Nanobody design against a thioesterase domain-containing protein

The target was a thioesterase domain-containing protein from Pezizomycotina.

Target sequence: MRRNSPIYEFLLSDILLVSASKGVVTARLPVKLCHLNSKGTLHGTVSACLTDWAGGLAIATHGREKTGVSTDIHTTFLSTAKEGDVLEIEGRTDKVGGTLAFTSVEIRKVGEDGASGVVAMGSHTKYVKQ

Starting nanobody sequence: QVQLQESGGGLVQAGGSLRLSCTTSGLTSGIMDMSWFRQAPGEEREFVGAIILRTGYTDYADSVKGRFTISRDNAKNTFYLQMNSLKTEDTAVYYCAAVITDDDGLLRPALYWGQGTQVTVSS

Folding the sequences together gives this model.
């Protein structure tokens, strides 16, 4: 039976993988109406979803991603984004052990350098023991 | 399981053109985007360009923008990389990749690669 992820499909259907190496992925997501809160800025749940997704994809670059459940997802919200911005998301494995994998995620606006361009930072730990 | 197969690589003179194909097979319903990457000997794998399957939106690395075009034939489960105005610096093994949603009860994404096809651009 094929199961789809409705949350990924709703929020991340426009995400574009732009870099992948062992332990590091980079993707881009244009900010659209479905990503906004009532004030017209990026909803924090989108940043949390990206922390979830990019951490998982970074683990997948190690070739071990057959099973696994999250034990922790943490997202720190640092600045805003608005419709028309493009987010760049980097997911990185910090440690991949036999039982646990630890990842970091950084979300930035494309075209903004330095600390003011960072929209969110997060961590995502998964249980990966077979 | 998704399988990807590249074809269309070969030897071409600088300034020439070449069209690569990536045919998808197996269970393809969860594919979010398709990408082309390349790898020259002794170098890391480099992004070339990508297409979002839902919208047809494309994006390209600066080094190939204006020279390379990604397109898709939905009827054939194939996407293409049209490479024009080729330079010797474009010599590499070209890989297609697919990012999919994969819900095996764990809601995890997956990344699949093809085997690669060699492109050699001679001066």
């Amino acid at each position: 039976m094929r199961r789809n992820s409705p949350i990924y499909e709703f929020l991340l259907s426009d995400i574009l993988l732009v870099s992948a190496s062992k332990g590091v992925v980079t993707a881009r997501l244009p900010v659209k109406l479905c990503h906004l809160n009532s004030k017209g800025t990026l909803h924090g749940t989108v940043s949390a979803c990206l922390t979830d997704w990019a951490g998982g994809l970074a683990i997948a670059t190690h070739g071990r991603e057959k099973t696994g459940v999250s034990t922790d997802i943490h997202t720190t919200f640092l600045s805003t984004a608005k419709e028309g911005d493009v987010l760049e998301i980097e997911g990185r494995t910090d440690k991949v052990g036999g039982t646990l994998a630890f990842t970091s995620v950084e979300i930035r606006k494309v075209g903004e350098d330095g600390a003011s361009g960072v929209v969110a930072m997060g961590s995502h730990t998964k249980y990966v023991k077979q | 399981q998704v399988q990807l197969q590249e074809s269309g690589g070969g030897l071409v003179q600088a300034g020439g053109s070449l069209r690569l194909s990536c045919t998808t097979s197996g269970l393809t319903s969860g594919i979010m985007d398709m990408s082309w990457f390349r790898q020259a000997p002794g170098e890391e794998r480099e992004f070339v360009g990508a297409i979002i399957l839902r919208t047809g939106y494309t994006d390209y690395a600066d080094s190939v923008k204006g020279r390379f075009t990604i397109s898709r034939d939905n009827a054939k489960n194939t996407f293409y990389l049209q490479m024009n105005s080729l330079k010797t610096e474009d010599t590499a093994v070209y890989y297609c990749a697919a990012v999919i949603t994969d819900d095996d009860g764990l809601l995890r994404p997956a990344l699949y690669w093809g085997q690669g096809t060699q492109v050699t651009v001679s001066s």

Effects on binding were judged from predicted complexes, so structures and outcomes alike were computed, not measured.

1. The T101S mutant, in CDR3, was classed as neutral for predicted affinity against the starting design, which served as the reference until a mutant improved on it. Binder Thr101 had rested against target Tyr8, whereas serine only grazed target Asn4, Ser5 and Tyr8. The backbone of binder Gly30 gained a hydrogen bond to target Asn4, which may have offset the lost methyl group. The change was not kept.

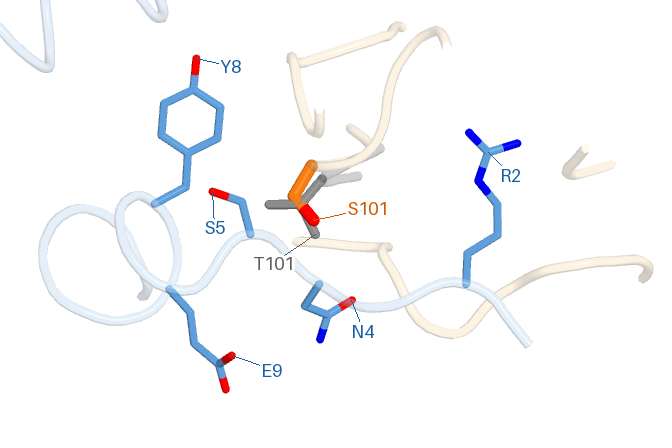
T101S near target Asn4, Ser5 and Tyr8, with the old side chain in gray, the new one in orange and target residues in blue. Each close-up shows one of several predicted models, with close polar atoms joined by dashes; the description keeps to bonds found in a majority of the models.

2. Against the target, the CDR3 mutant D103S was predicted to perform on par with the reference. Binder Asp103 had lain against target Arg3 and Asn4, with a main-chain hydrogen bond to the backbone of Arg3. Serine made no lasting contact, suggesting that this hold on the target's N-terminal loop was worth little. The reference stood.

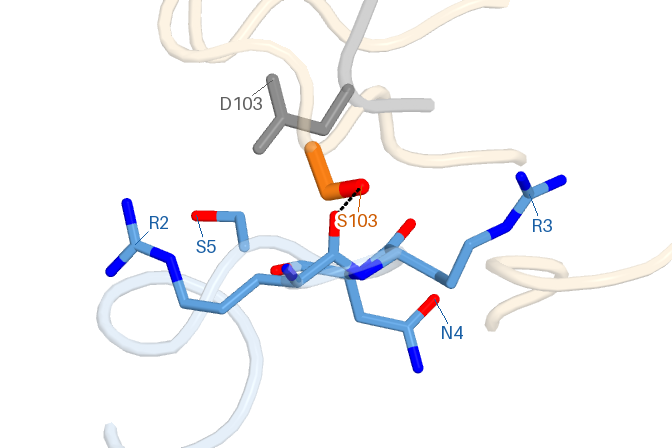
D103S beside target Arg2, Arg3, Asn4 and Ser5.

3. The mutant carrying D103Y and R108K, both in CDR3, was modelled to bind about as tightly as the reference. Binder Tyr103 traded the contacts with target Arg3 and Asn4 for one with Met1. Binder Arg108 had leaned on target Lys66, while lysine kept the positive charge but only brushed target Tyr8, Thr67 and Lys126. Neither original side chain appeared essential, and neither change was carried forward.

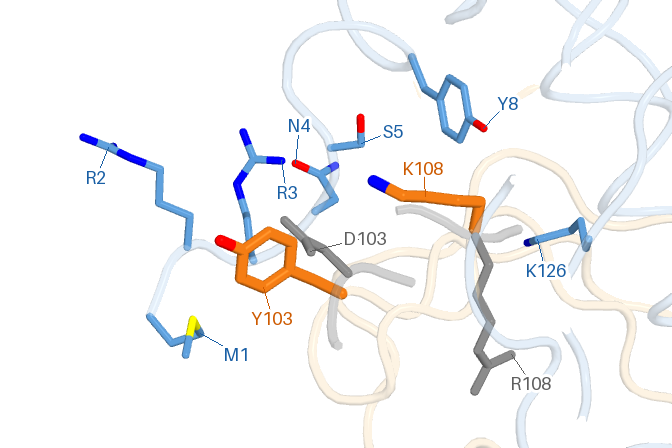
D103Y and R108K with target Met1, Arg3, Asn4, Tyr8 and Lys126.

4. As a result of D33R in CDR1 and D103G in CDR3, predicted affinity fell sharply. Binder Asp33 had touched target Leu16 and hydrogen-bonded to the backbone of Leu17, both in a strand, while binder Asp103 had met the N-terminal loop. The mutant could not be placed reliably, so its contacts were unknown. A long, positive arginine may have fitted poorly against the strand, though glycine could also have loosened CDR3. Both were dropped.

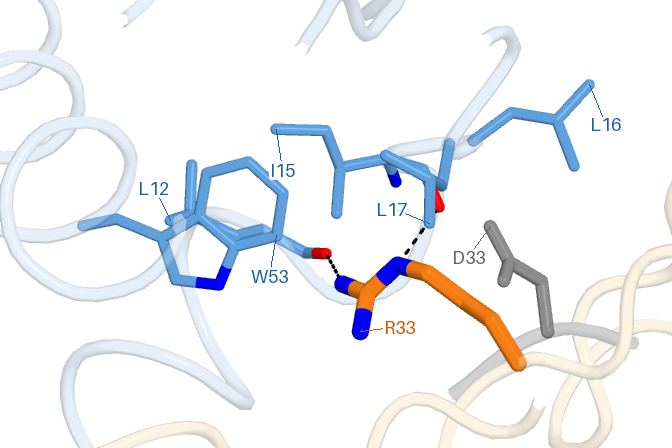
D33R among target Leu12, Ile15, Leu16, Leu17 and Trp53.

5. The mutant combining S29I in CDR1 with P109L in CDR3 was classed as reducing predicted affinity. Binder Ser29 had only skimmed target Arg2, but binder Pro109 had nestled among the target's helical residues Tyr8, Trp53, Gly56 and Leu57. No dependable binding arrangement emerged. Losing the compact proline ring from that largely hydrophobic pocket seemed the likelier cause, although the changes were not separated. The reference was retained.

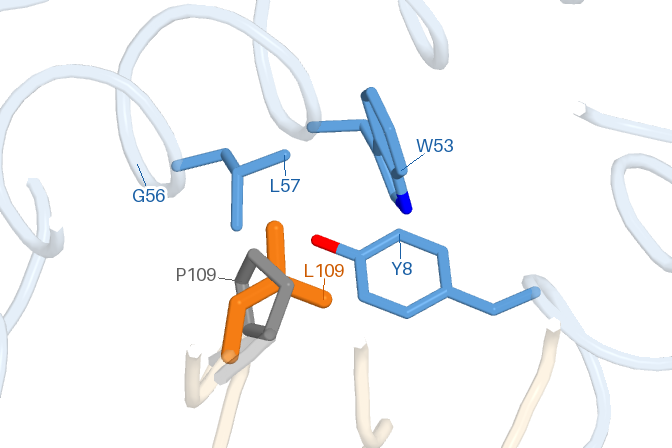
P109L with target Tyr8, Trp53, Gly56 and Leu57.

6. On its own, D103Y performed on par with the reference in the prediction. The tyrosine lay against target Arg2 instead of Arg3 and Asn4. Elsewhere, binder Asp104 gained a salt bridge to target Lys66, binder Arg108 met target Thr67, and binder Arg54 no longer sat near the like charge of target Lys32. These seemingly helpful shifts brought no net benefit, and the change was set aside.

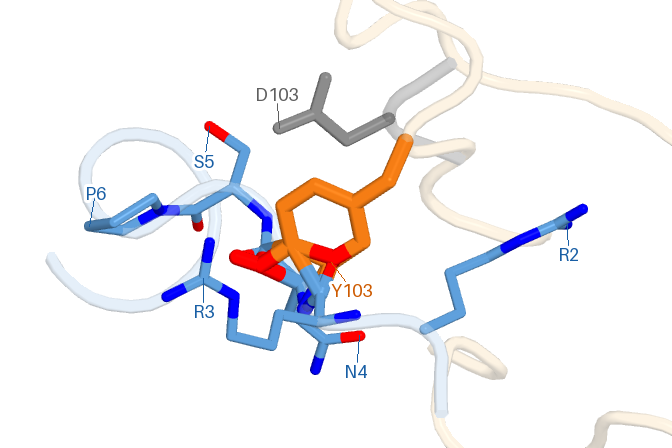
D103Y alongside the target stretch from Arg2 to Pro6.

7. The CDR3 mutant A110H was predicted to bind more tightly than the reference. Binder Ala110 had scarcely reached target Leu57. Histidine extended to target Ala60 and Glu65 and hydrogen-bonded to the backbone of Arg64 and Glu65, in the loop following a helix. The close approach of binder Arg54 to target Lys32 also disappeared, but that had happened with D103Y to no advantage. The gain therefore probably came from the imidazole ring, which offers both a flat packing surface and hydrogen-bonding nitrogens. This mutant became the reference.

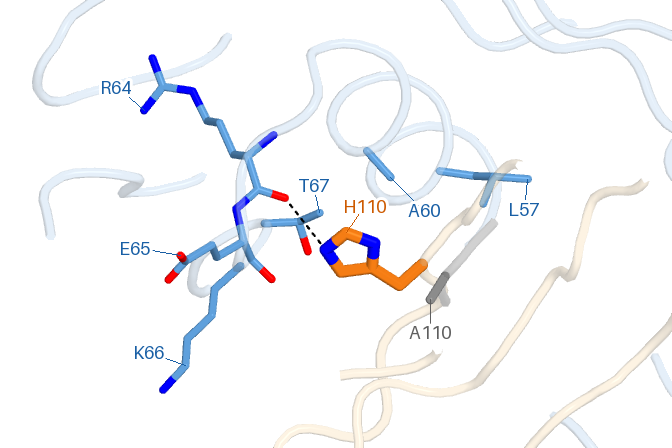
A110H with target Leu57, Ala60, Arg64 and Glu65.

8. With A50I in CDR2, computed affinity dropped far below that of the new reference. Binder Ala50 had sat against target Leu16, and the isoleucine mutant yielded no trustworthy complex. Although a larger hydrophobic residue can suit a leucine partner, there was probably too little room here for a branched side chain. Alanine stayed.

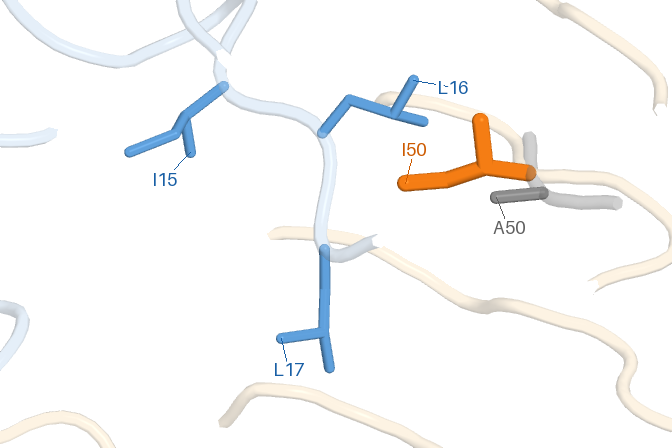
A50I next to target Ile15, Leu16 and Leu17.

9. The CDR1 double mutant L27M and D33I was classed as lowering predicted affinity. Binder position 27 had no persistent contact as either leucine or methionine. Binder Ile33 lay against target Ile15 and Leu16 but gave up the aspartate's hydrogen bond to the Leu17 backbone. New contacts from binder Asp104 to target Lys66 and from binder His110 to target Thr67 did not compensate. A nonpolar group beside the strand's polar backbone was a plausible cause, and neither change was kept.

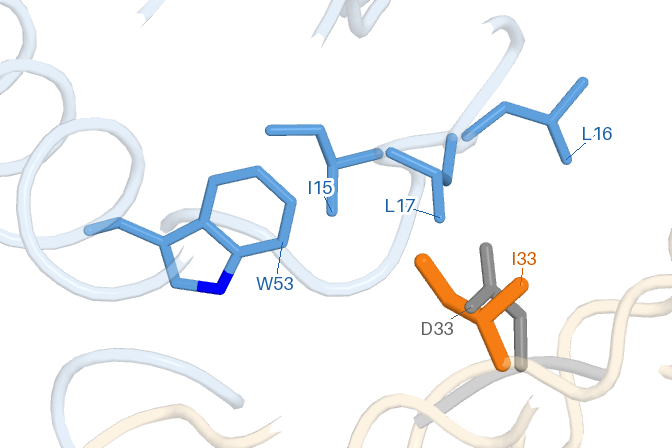
D33I with target Ile15, Leu16, Leu17 and Trp53.

10. Against the target, the CDR1 mutant with D33Y and S35T was predicted to perform far worse than the reference. Binder Asp33 had bonded to the backbone of target Leu17, and binder Ser35 had lightly touched the same residue. The mutant's position on the target was too uncertain to assign contacts. Both changes added bulk near Leu17, so crowding by either or both was a reasonable inference. The pair was discarded.

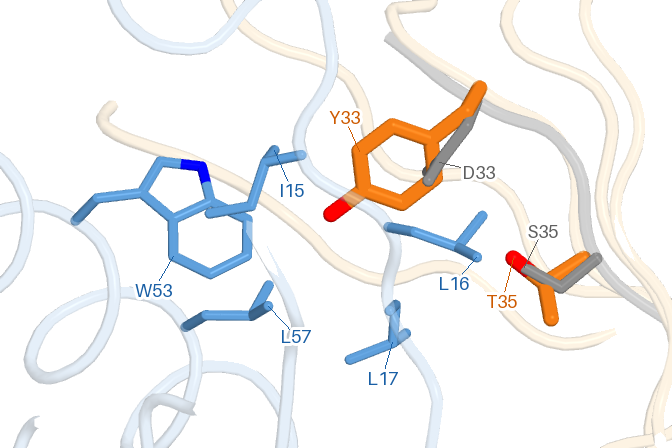
D33Y and S35T near target Leu16, Leu17, Trp53 and Leu57.

11. The CDR3 mutant with D103P and D104Y was modelled to bind much less tightly than the reference. Binder Asp103 had contacted target Arg3, binder Asp104 had lacked a regular partner, and the mutant found no convincing placement. Those sparse contacts did not explain so large a loss. Proline's restricted backbone, or the removal of two neighbouring negative charges, might have been responsible. The reference remained.

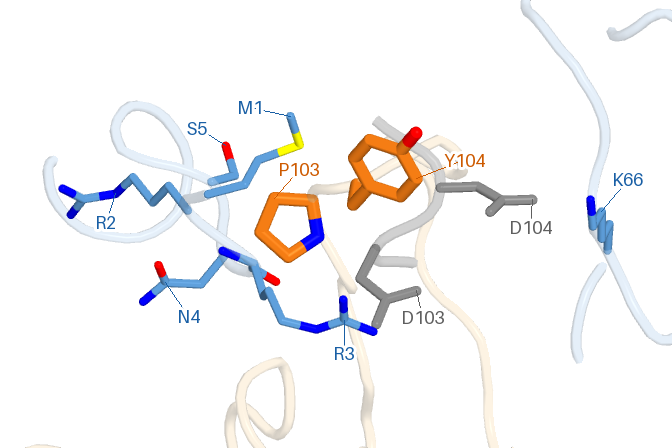
D103P and D104Y laid onto the earlier design's pose, with target Arg2, Arg3, Asn4 and Lys66.

12. As a result of P109Y in CDR3, expected affinity decreased steeply. Binder Pro109 had fitted against target Tyr8, Trp53 and Leu57, and with tyrosine the complex could not be modelled with confidence. This single change pointed the same way as the earlier pair containing P109L. The site seemed to need proline's small size, its hold on the loop's shape, or both. Proline was retained.

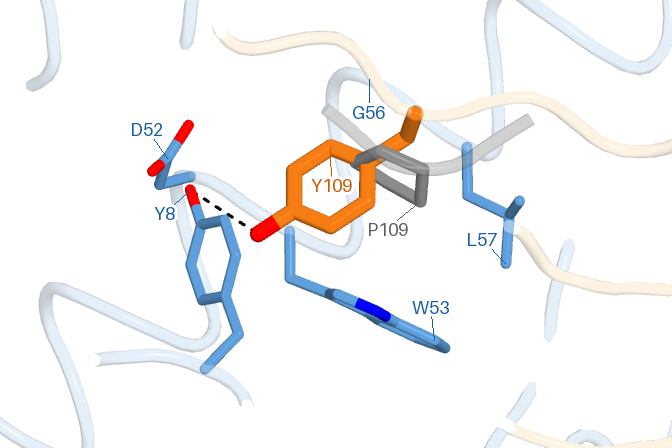
P109Y among target Tyr8, Asp52, Trp53, Gly56 and Leu57.

13. The CDR2 mutant I52F was classed as strongly reducing predicted affinity. Binder Ile52 had lain across target Asp14 and Leu16, where a loop entered the strand. No reliable placement was obtained with phenylalanine. Since both side chains are hydrophobic, the difficulty was presumably shape, with a broad, rigid ring unable to stand in for the branched chain. The change was rejected.

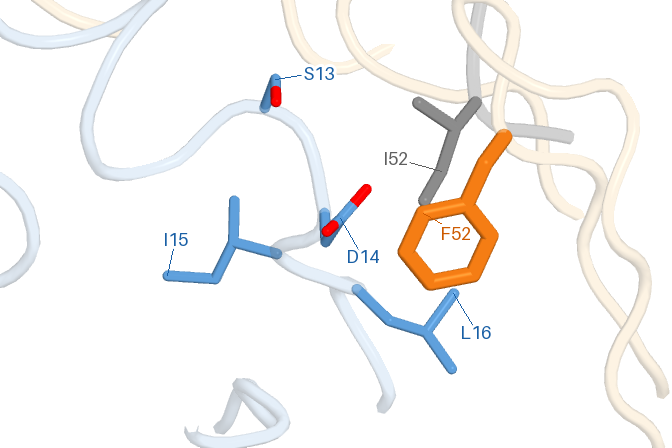
I52F beside target Ser13, Asp14, Ile15 and Leu16.

14. The mutant pairing L27F in CDR1 with I52M in CDR2 performed worse than the reference in the prediction. Binder residue 27 had no stable target partner before or after, and binder Met52 reached target Asp14 and Leu16 just as isoleucine had. The contacts thus left the loss unexplained. Flexible methionine may have fitted less snugly, but an effect of L27F could not be excluded. Neither was adopted.

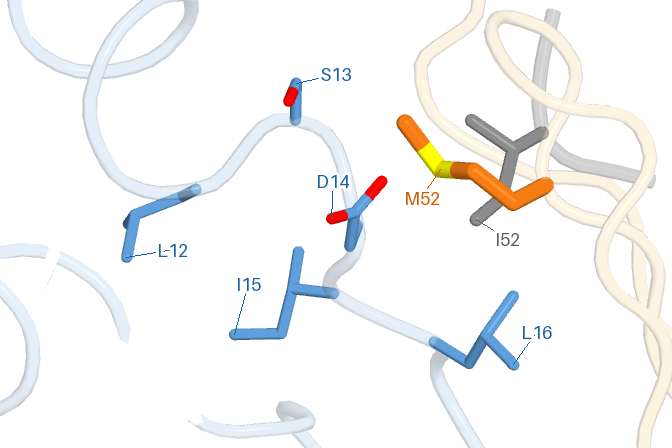
I52M with the target stretch from Leu12 to Leu16.

15. The mutant with G30H in CDR1 and L107S in CDR3 was predicted to bind more tightly than the reference. Binder Gly30 had only grazed target Arg3 and Asn4, whereas histidine settled against Asn4 and hydrogen-bonded to it. Binder Leu107 had brushed target Ser5 and Tyr8, while serine lightly met another loop, at target Lys66, Thr67 and Gly68. Binder Arg108 gained contact with target Tyr8, and binder Thr101 lost contact with target Asn4. The new hydrogen bond, a resettled CDR3 or both could have helped, and this mutant became the reference.

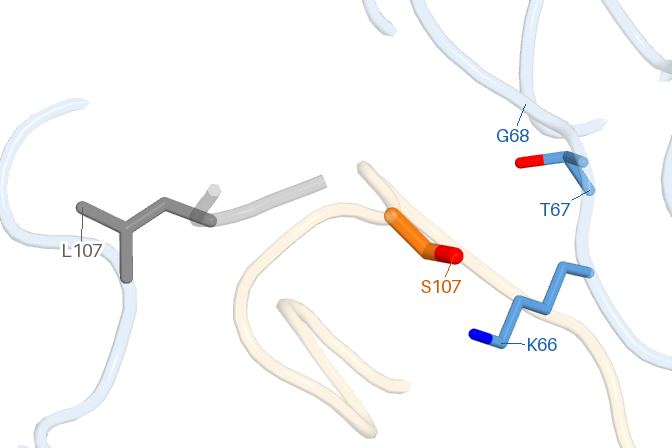
L107S with target Lys66, Thr67 and Gly68, the old binder laid onto the new pose.

16. With D33S in CDR1 and D103E in CDR3, predicted affinity increased. Binder Ser33 lost the aspartate's hydrogen bond to the target Leu17 backbone and only skimmed Ile15. At binder position 103, a faint contact with target Glu65 gave way to faint ones with Arg3, Asn4 and Ser5. Binder Leu111 came to rest on target Leu17, while binder Ala50, Arg54 and Val99 lost their packing against target Leu16, Ser13 and Leu57, respectively. These contacts did not readily explain the gain, though a small, neutral serine may have been easier to bury than aspartate beside hydrophobic residues. Both changes entered the reference.

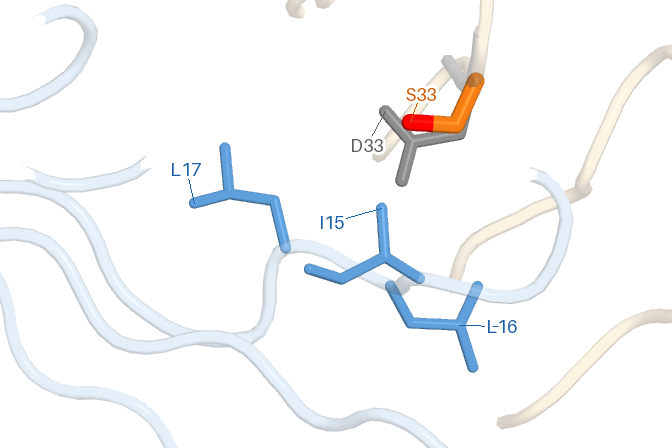
D33S beside target Ile15, Leu16 and Leu17.

17. The CDR3 mutant with T101V and S107R was classed as reducing predicted affinity. Binder Thr101 had touched target Ser5, while valine met target Asn4 and Tyr8 and bonded to Asn4 through its own backbone. Binder Ser107 had by then formed a hydrogen bond to the backbone of target Thr67, which arginine replaced with a glancing contact on Tyr8. Losing that bond was a plausible cause, although neither change was tested alone. Both were dropped.

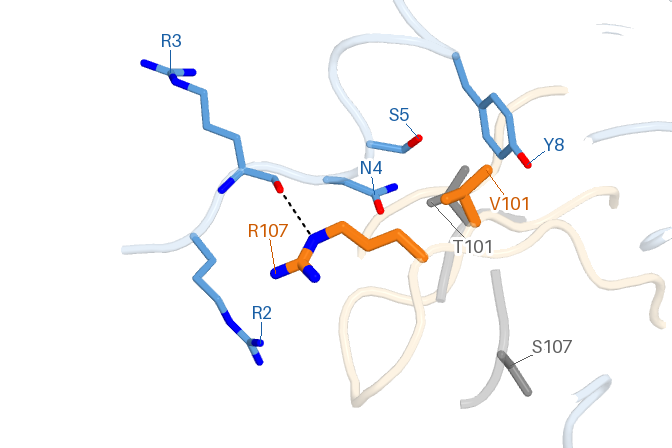
T101V and S107R with target Asn4, Ser5 and Tyr8, the old binder laid onto the new pose.

The best design was mutant 16, which carried G30H, D33S, D103E, L107S and A110H. Its predicted binding was far better than that of the starting nanobody, and its interface was modelled with confidence.

Final sequence: QVQLQESGGGLVQAGGSLRLSCTTSGLTSHIMSMSWFRQAPGEEREFVGAIILRTGYTDYADSVKGRFTISRDNAKNTFYLQMNSLKTEDTAVYYCAAVITDEDGLSRPHLYWGQGTQVTVSS

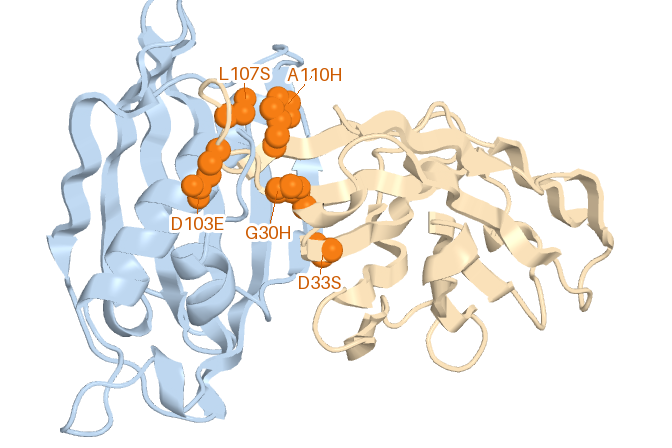
The whole final complex, with the target in pale blue, the binder in pale orange and side chains differing from the start as orange spheres.

The predictions favored close, largely hydrophobic coverage of the target strand from Leu16 to Ala20. Binder Ile52, Tyr57 and Asp59 met target Leu16, and binder Val99 and Leu111 met target Leu17, whose backbone bonded to binder Ser35. The binder's framework aromatics Phe37, Phe47 and Trp113 covered target Leu17 through Ala20. Here the preferred binder had alanine at 50, isoleucine at 52 and, judging from paired changes only, small polar residues at 33 and 35.

In CDR3, the predictions favored compact Pro109 against target Tyr8, Trp53, Gly56 and Leu57, flanked by hydrogen bonds to the target's loop backbone. These ran from binder His110 to target Arg64 and Glu65, from binder Ser107 to target Thr67, and from the main chain of binder Leu106 to target Gly68. Only A110H was shown to help by itself. Toward the target's N-terminus, binder His30 and Met32 contacted target Asn4 and Leu12, respectively, and binder Arg54 formed a salt bridge with target Glu9.

The predictions argued against added bulk at binder positions 50, 52 and 109 and, less directly, at 33, 35 and 107. Binder position 103 accepted serine, tyrosine and glutamate, whereas glycine and proline there appeared only in pairs with much weaker predicted binding.